The target is a bacterial gluconokinase.

Target sequence: MDFKPSKVVVLIGLSGSGKSFVAQRLAQKLGYTVLRSDEIRKTLAGLNPYQDAKSEFGKGIYTEEMTQKVYRTMVEKAKDIVRKGGKVVLDATFLRNWQRELVLRLFPSAVFVWVWAPEEVVLERLKNRKGDISDATPEVYFKQKERFEPPTELLTTFVIRSDEWEKLIPFLE

Starting binder sequence: QKEASPHLVRQFKKMLRRFKAAGDAIRAKMRANPTAELRAEMRQLQARFRAFMRAMRELLSPAQIRRAQEEVR

A model of the two together, with the target as the first chain:
């Protein structure tokens, strides 16, 4: 039986885990269009330089609403790409079950990939990050870790380090 | 060094139970009709479990993992 390539790949992982590296490899080798939550979030925030949300207490509450909007927008963009015959990889943390369910409702065949890295590697990456639109810091990483819901609802989720991305190829071609 | 939150430990135990249940289901089917397909399913489940555990070791302390495994068994 030929394994049909998935039109939608969902990356799951904490900031600094290597999701963007995996997304880039899938784009380069398999033709996936990359959708990044960080880009969508900044666009939805009005295309202005992002203000530090920590200094504006009311924005913390609004940030949760913005996150819901980011994931809904991402899924709608993915829908448009797939309708036009394209393939998409969703590069976001997807920490919570409700975020993953948004994708499954439209794309029951979506492939989920949890990308992880040793904590010391993550922290080194976050301290040395350059030229990225991501605002992630070690503090953000630990807050994400506290809120993380491992994808327990999807026993078929691939769990990889970023350097193991080639293991996905037989299942995506 | 710090222990993961009760939320993460709860989610970990939930996943341990799901892996156990999935494995038990495959073993039950194999007792009734051992096939190459069922053996492959078991190997895939075991590989996914090992990968899951590697990832969880970065999120939970060794003590949290040991206690959760004991509580689920």
């Amino acid at each position: 039986m030929d394994f049909k390539p998935s039109k939608v790949v969902v990356l799951i992982g904490l900031s600094g885990s290597g999701k963007s590296f995996v997304a880039q490899r899938l784009a380069q080798k398999l033709g996936y269009t990359v959708l990044r939550s960080d880009e969508i979030r900044k666009t939805l925030a009005g295309l202005n330089p992002y203000q530090d949300a920590k200094s504006e207490f009311g924005k913390g509450i609004y940030t949760e609403e913005m996150t819901q909007k980011v994931y809904r927008t991402m899924v709608e963009k993915a829908k448009d790409i797939v309708r036009k015959g394209g393939k998409v990889v969703l590069d976001a943390t997807f920490l919570r079950n409700w975020q993953r369910e948004l994708v499954l409702r439209l794309f029951p065949s979506a492939v989920f990939v949890w990308v992880w890295a040793p904590e010391e590697v993550v922290l080194e990456r976050l301290k040395n990050r350059k030229g990225d639109i991501s605002d992630a810091t070690p503090e953000v990483y630990f807050k994400q870790k506290e809120r993380f819901e491992p994808p327990t609802e999807l026993l078929t989720t691939f769990v990889i380090r970023s350097d193991e991305w080639e293991k996905l190829i037989p299942f995506l071609e | 060094q710090k222990e993961a939150s009760p939320h993460l430990v709860r989610q970990f135990k939930k996943m341990l139970r799901r892996f156990k249940a999935a494995g038990d289901a495959i073993r039950a089917k194999m007792r009734a009709n051992p096939t190459a397909e069922l053996r492959a399913e078991m190997r895939q489940l075991q590989a996914r479990f090992r990968a899951f555990m590697r990832a969880m070791r970065e999120l939970l302390s060794p003590a949290q993992i040991r206690r959760a495994q004991e509580e689920v068994r």

All structures here are computed, and each effect comes from comparing predicted interfaces rather than from a measurement.

The first variant puts tyrosine in place of His7, in the binder's first helix, and is predicted to leave binding about the same. Histidine rests against Glu149 in a target loop, and tyrosine does likewise, so the larger ring seems to add little. The starting design remains the running best.

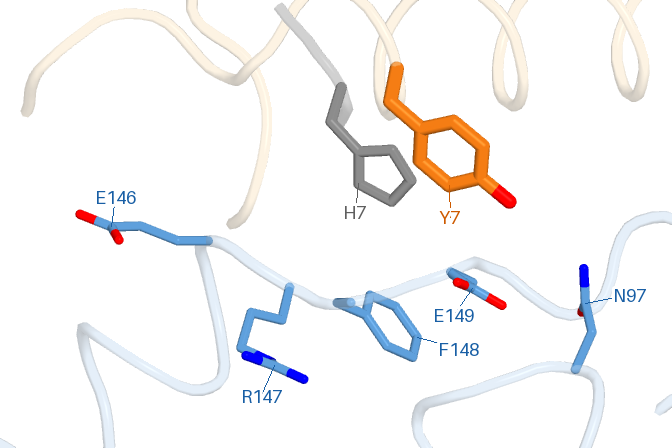
Tyrosine in place of His7 near the target's Arg147, Phe148 and Glu149, with the old side chain gray, the new one orange and target residues blue. Throughout, dashed lines are the polar contacts of just the one model drawn; the text follows the consensus of the predictions, so the two can differ.

Lysine in place of Met56, in the binder's second helix, is predicted to diminish binding sharply. Methionine lies against the target's Trp114 and Pro150, whereas the lysine variant has no reliable modelled position on the target. The likely problem is putting a charge against a nonpolar patch.

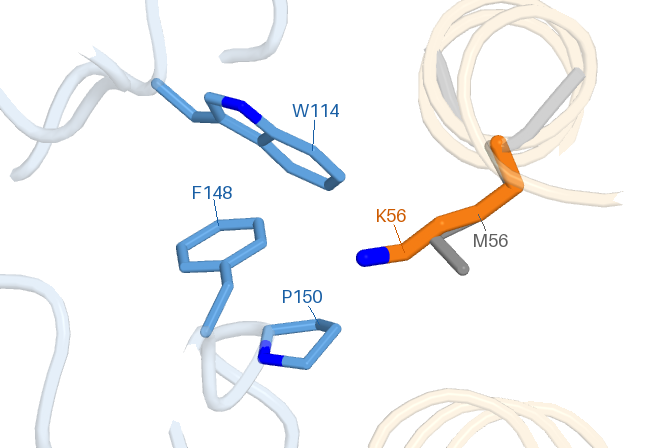
Lysine in place of Met56, overlaid on the earlier design's pose beside the target's Trp114, Phe148 and Pro150.

Next door, lysine in place of Ala55 is also predicted to diminish binding greatly. Alanine's methyl group sits against Trp114 and Trp116 on a target strand. With lysine, the complex becomes too uncertain to read contacts from, but a long side chain probably lacks room there.

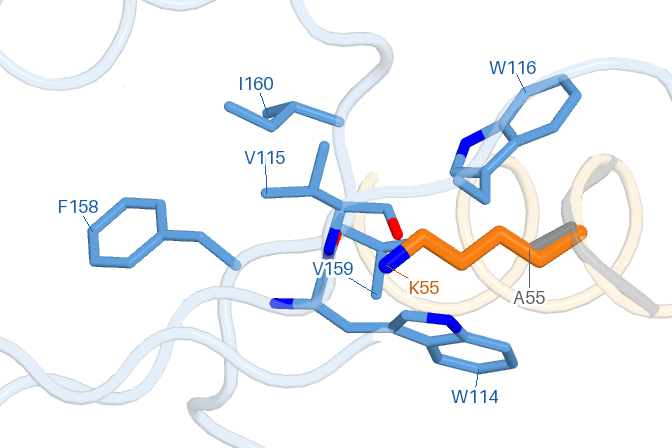
Lysine in place of Ala55, overlaid on the earlier design's pose near the target's Trp114, Trp116 and Val159.

With tyrosine in place of Leu59, late in the second helix, predicted binding hardly moves. Tyrosine keeps leucine's contacts with the target's Trp114, Lys145 and Phe148. The binder's Glu58 gains a backbone hydrogen bond with Lys145, while its His7 and Gln11 lose touch with the target's Glu149 and Pro150, respectively. These shifts may cancel, and leucine stays.

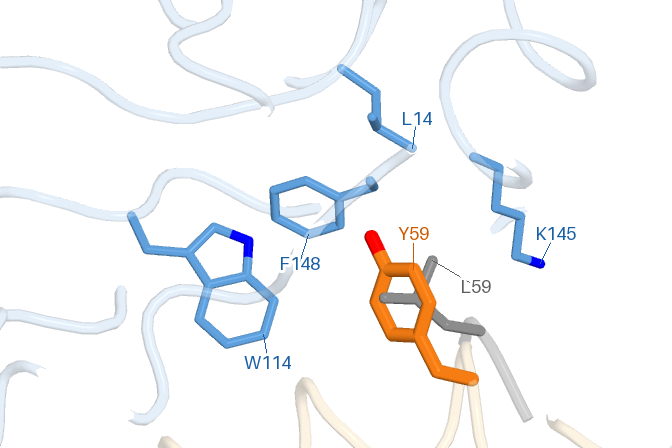
Tyrosine in place of Leu59, with the target's Leu14, Trp114, Lys145 and Phe148.

Leucine in place of Ala55 is predicted to diminish binding severely. Alanine's fit against the target's two tryptophans gives way to an uncertain pose. Leucine is uncharged and normally suits aromatic neighbors, so its failure points to size as the difficulty.

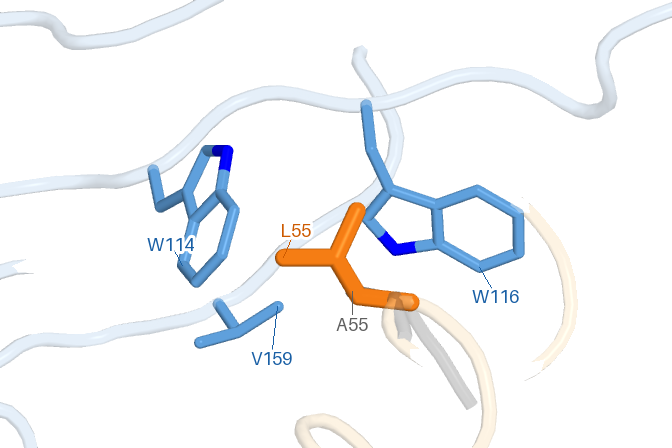
Leucine in place of Ala55, with the target's Trp114, Trp116 and Val159.

Arginine in place of Glu58, on the second helix, is expected to diminish binding by a wide margin. Glutamate leans on the target's Trp116 and Pro118 and hydrogen-bonds to the backbone of Glu119. The arginine variant cannot be placed with confidence. A carboxylate can accept a hydrogen bond from a backbone NH and arginine's side chain cannot, which may explain the loss.

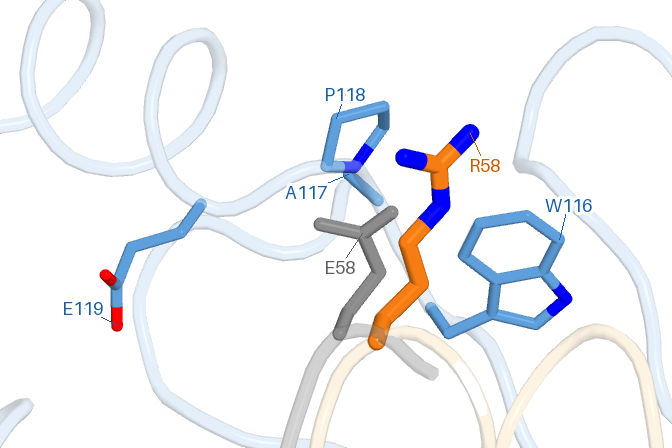
Arginine in place of Glu58, with the target's Trp116, Pro118 and Glu119.

Putting phenylalanine in place of Ala51 is predicted to diminish binding heavily. This alanine, one turn before the binder's Ala55, touches Val159 on a target strand. No dependable pose emerges with phenylalanine, perhaps because the helix runs too close to the strand to admit a ring.

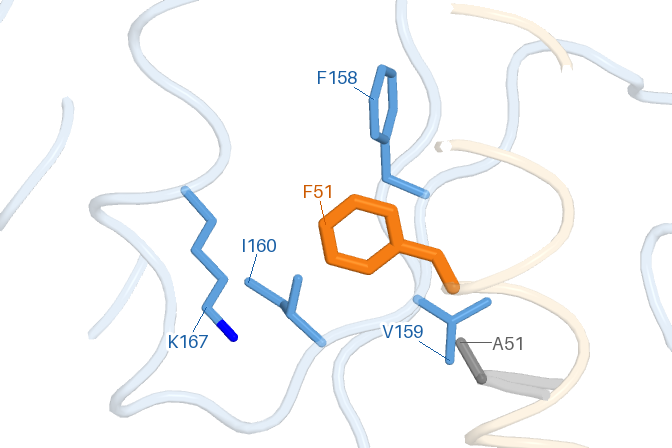
Phenylalanine in place of Ala51, with the target's Phe158, Val159 and Ile160.

Tyrosine in place of Ala55 is predicted to diminish binding drastically. An aromatic ring could in principle stack on the target's Trp114 or Trp116, but the variant has no convincing bound arrangement. The space that alanine fills seems too shallow for stacking.

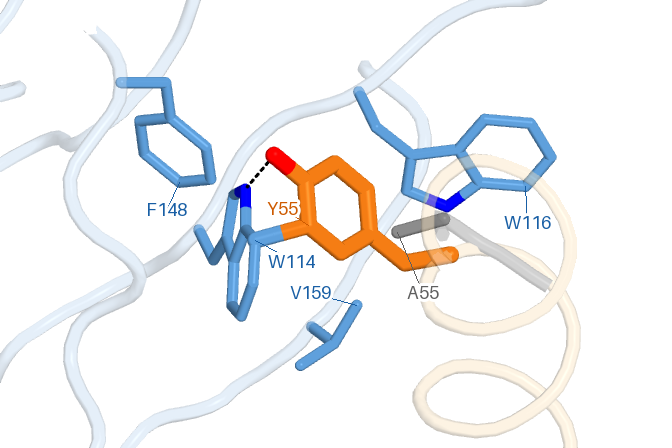
Tyrosine in place of Ala55, with the target's Trp114, Trp116, Phe148 and Val159.

On the first helix, glutamate in place of Leu8 is predicted to diminish binding steeply. Leucine covers the target's Pro150, and with glutamate the binder's position becomes uncertain. A carboxylate is presumably a poor partner for the nonpolar proline ring, and the target's nearby Glu146 could repel it too.

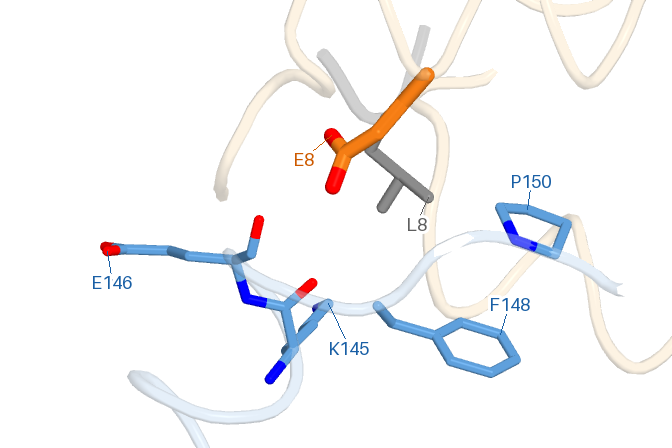
Glutamate in place of Leu8, with the target's Lys145, Glu146, Phe148 and Pro150.

Tyrosine in place of Arg54, on the second helix, makes little difference to predicted binding. Arginine lies on the target's Trp116 and forms a salt bridge with Glu164, but also sits near the like-charged Lys167. Tyrosine keeps only the tryptophan contact, and the binder's His7 leaves the target's Glu149. Losing an attraction and a repulsion together may even out. Arginine is retained.

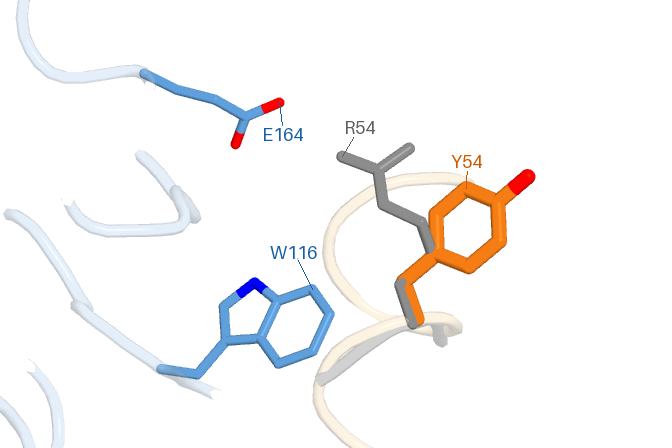
Tyrosine in place of Arg54, with the target's Trp116 and Glu164.

Phenylalanine in place of Ala55 is predicted to diminish binding greatly. Where alanine nestles against the target's tryptophans, the ring yields no trustworthy complex. Phenylalanine lacks tyrosine's hydroxyl yet fares similarly, which again suggests bulk is the obstacle.

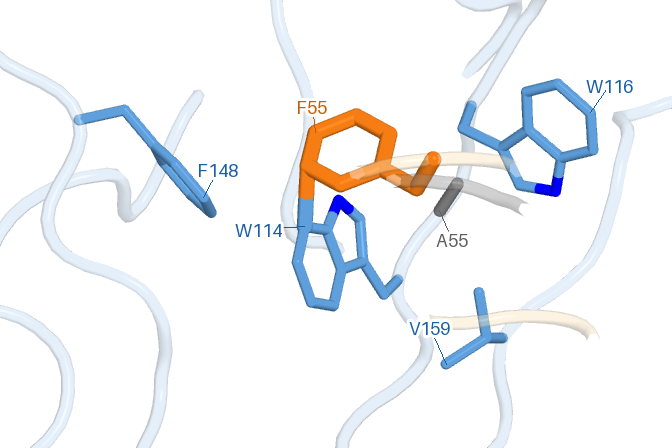
Phenylalanine in place of Ala55, with the target's Trp114, Trp116, Phe148 and Val159.

With glutamate in place of Ala55, the replacement is predicted to diminish binding sharply. Alanine's contacts with the target's Trp114 and Trp116 are again replaced by an unresolved pose. Positive, negative, aliphatic and aromatic side chains have now all done badly here, and all are larger than alanine.

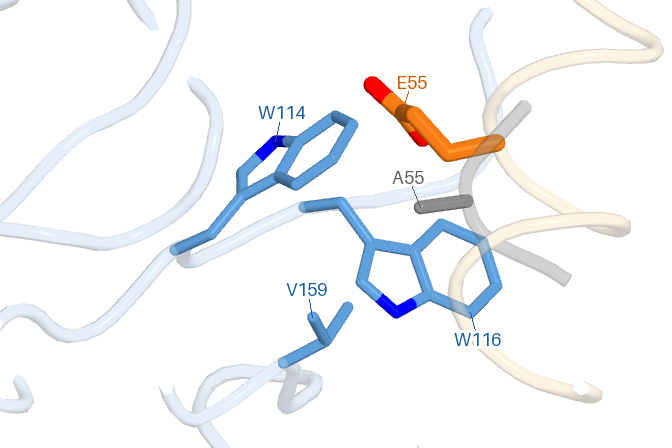
Glutamate in place of Ala55, with the target's Trp114, Trp116 and Val159.

Glutamate in place of Gln11, on the first helix, is predicted to boost binding. Both side chains touch the target's Pro150, and no salt bridge appears. Elsewhere, the binder's Phe52 picks up the target's Val159, while the binder's His7 and Met15 lose the target's Glu149 and Leu155, respectively. The binder may be settling a little differently, but the contacts do not really explain the gain. This variant becomes the running best, carrying Glu11 forward.

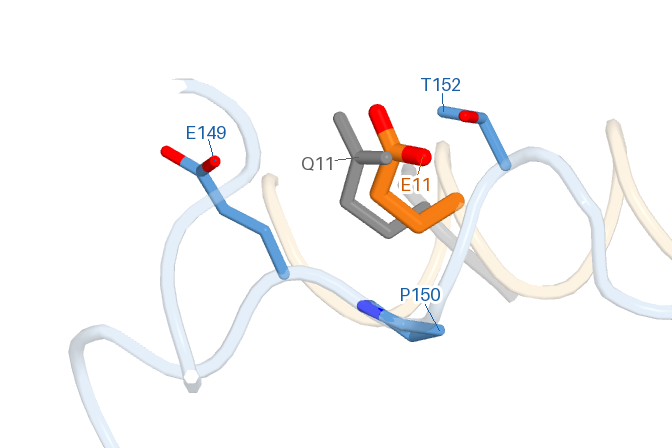
Glutamate in place of Gln11, with the target's Glu149, Pro150 and Thr152.

On that background, tryptophan in place of Arg54 is predicted to leave binding essentially unchanged. It keeps the contact with the target's Trp116, giving up both the Glu164 salt bridge and arginine's proximity to the positive Arg161 and Lys167. The binder's His7, Leu8 and Glu11 also reach the target's Arg147, Lys145 and Glu149, respectively, without a clear benefit. As with tyrosine, the salt bridge looks dispensable. Arg54 stays.

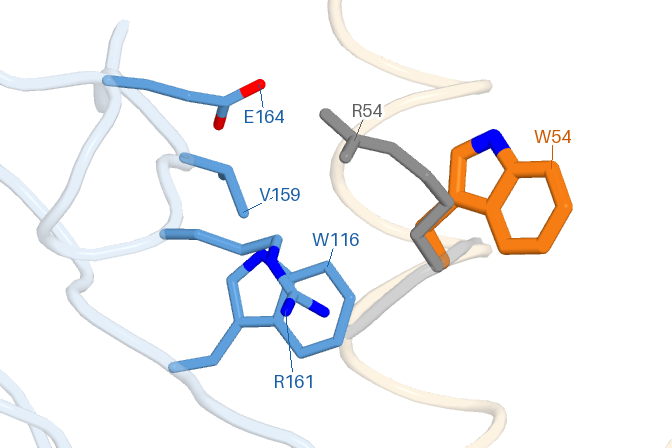
Tryptophan in place of Arg54, with the target's Trp116, Arg161 and Glu164.

Leucine in place of Ala55, now alongside Glu11, is predicted to diminish binding severely compared with the running best. Once more, no credible pose survives the replacement. The change on the first helix apparently opens no extra room against the target's Trp114 and Trp116.

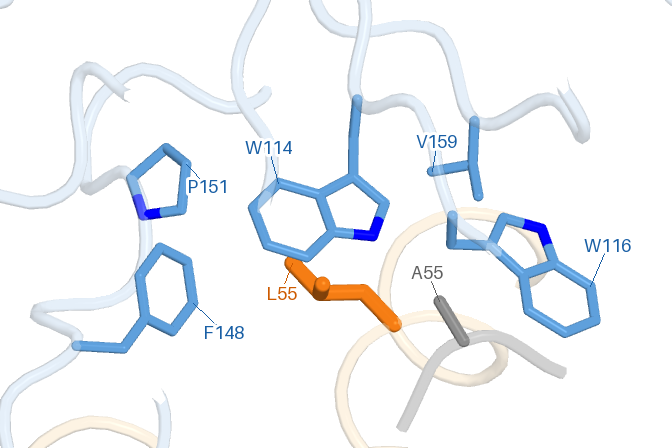
Leucine in place of Ala55 in the Glu11 design, with the target's Trp114, Trp116 and Val159.

Predicted binding holds about steady with glutamine in place of Leu59. Of leucine's target partners, glutamine keeps Phe148 and lets go of Trp114 and Lys145. Since both an aromatic and a polar side chain are tolerated, this position probably contributes only modestly. The running best keeps leucine.

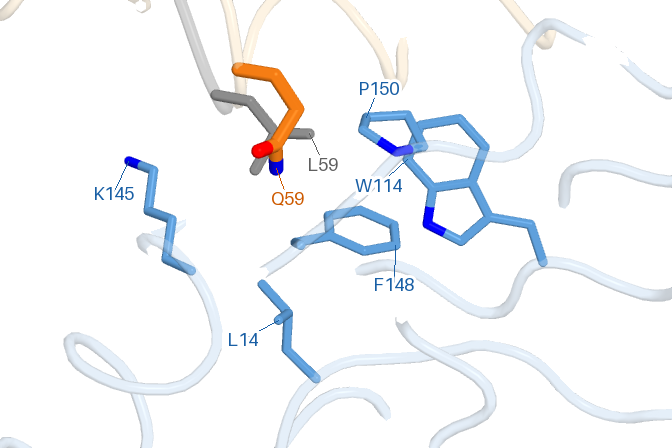
Glutamine in place of Leu59, with the target's Trp114, Lys145 and Phe148.

Tyrosine in place of Phe52, on the second helix, is predicted to boost binding. Phenylalanine sits against the target's Trp114, Thr157 and Val159. Tyrosine preserves those contacts, adds Pro151, and hydrogen-bonds to the backbone of Pro151 and Leu154. The hydroxyl plausibly satisfies polar groups in this loop while the ring keeps its nonpolar seat. The binder's His7, Glu11 and Arg18 also gain contacts with the target's Arg147, Glu149 and Thr152, respectively, while its Leu59 leaves Trp114. This becomes the running best.

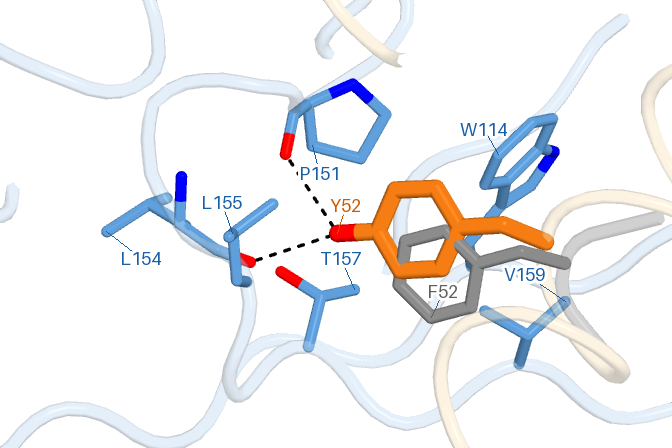
Tyrosine in place of Phe52, with the target's Trp114, Pro151, Leu154, Thr157 and Val159.

The best design overall therefore combines glutamate in place of Gln11 with tyrosine in place of Phe52. Together they are predicted to boost binding greatly over the start, with a confidently modelled interface.

Final binder sequence: QKEASPHLVREFKKMLRRFKAAGDAIRAKMRANPTAELRAEMRQLQARFRAYMRAMRELLSPAQIRRAQEEVR

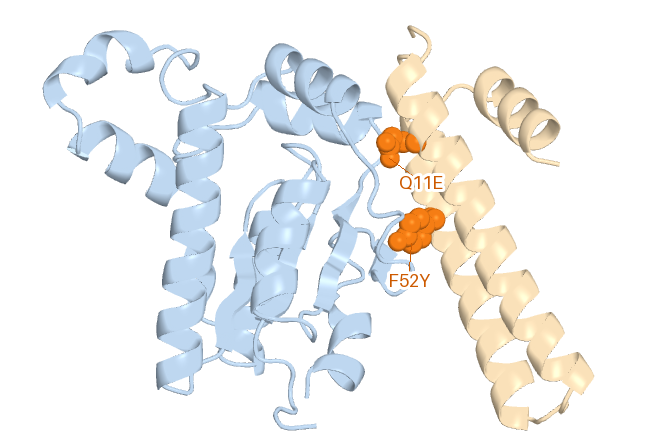
The whole final complex, with the target pale blue, the binder pale orange and the side chains that differ from the start as orange spheres.

The predictions favor a binder that fits closely over the target's Trp114, Trp116, Pro150 and Val159. On the binder, that means alanine at 51 and 55, nonpolar side chains like Leu8 and Met56 over the proline, and tyrosine at 52 to pair ring packing with hydrogen bonds to the target's backbone. Glu58 is worth keeping for its backbone hydrogen bond, and glutamate is preferred to glutamine at 11, for unclear reasons.

The binder's Met15, Arg18, Phe19 and Arg48 also meet the target loop from Thr152 to Thr157, with Arg48 hydrogen-bonding to its backbone, though none of them was varied. Binder positions 7, 54 and 59 tolerate the replacements tried without a predicted gain. What the predictions argue against is bulk at 51 or 55, a charge like glutamate at 8 or lysine at 56, and reversing the charge at 58.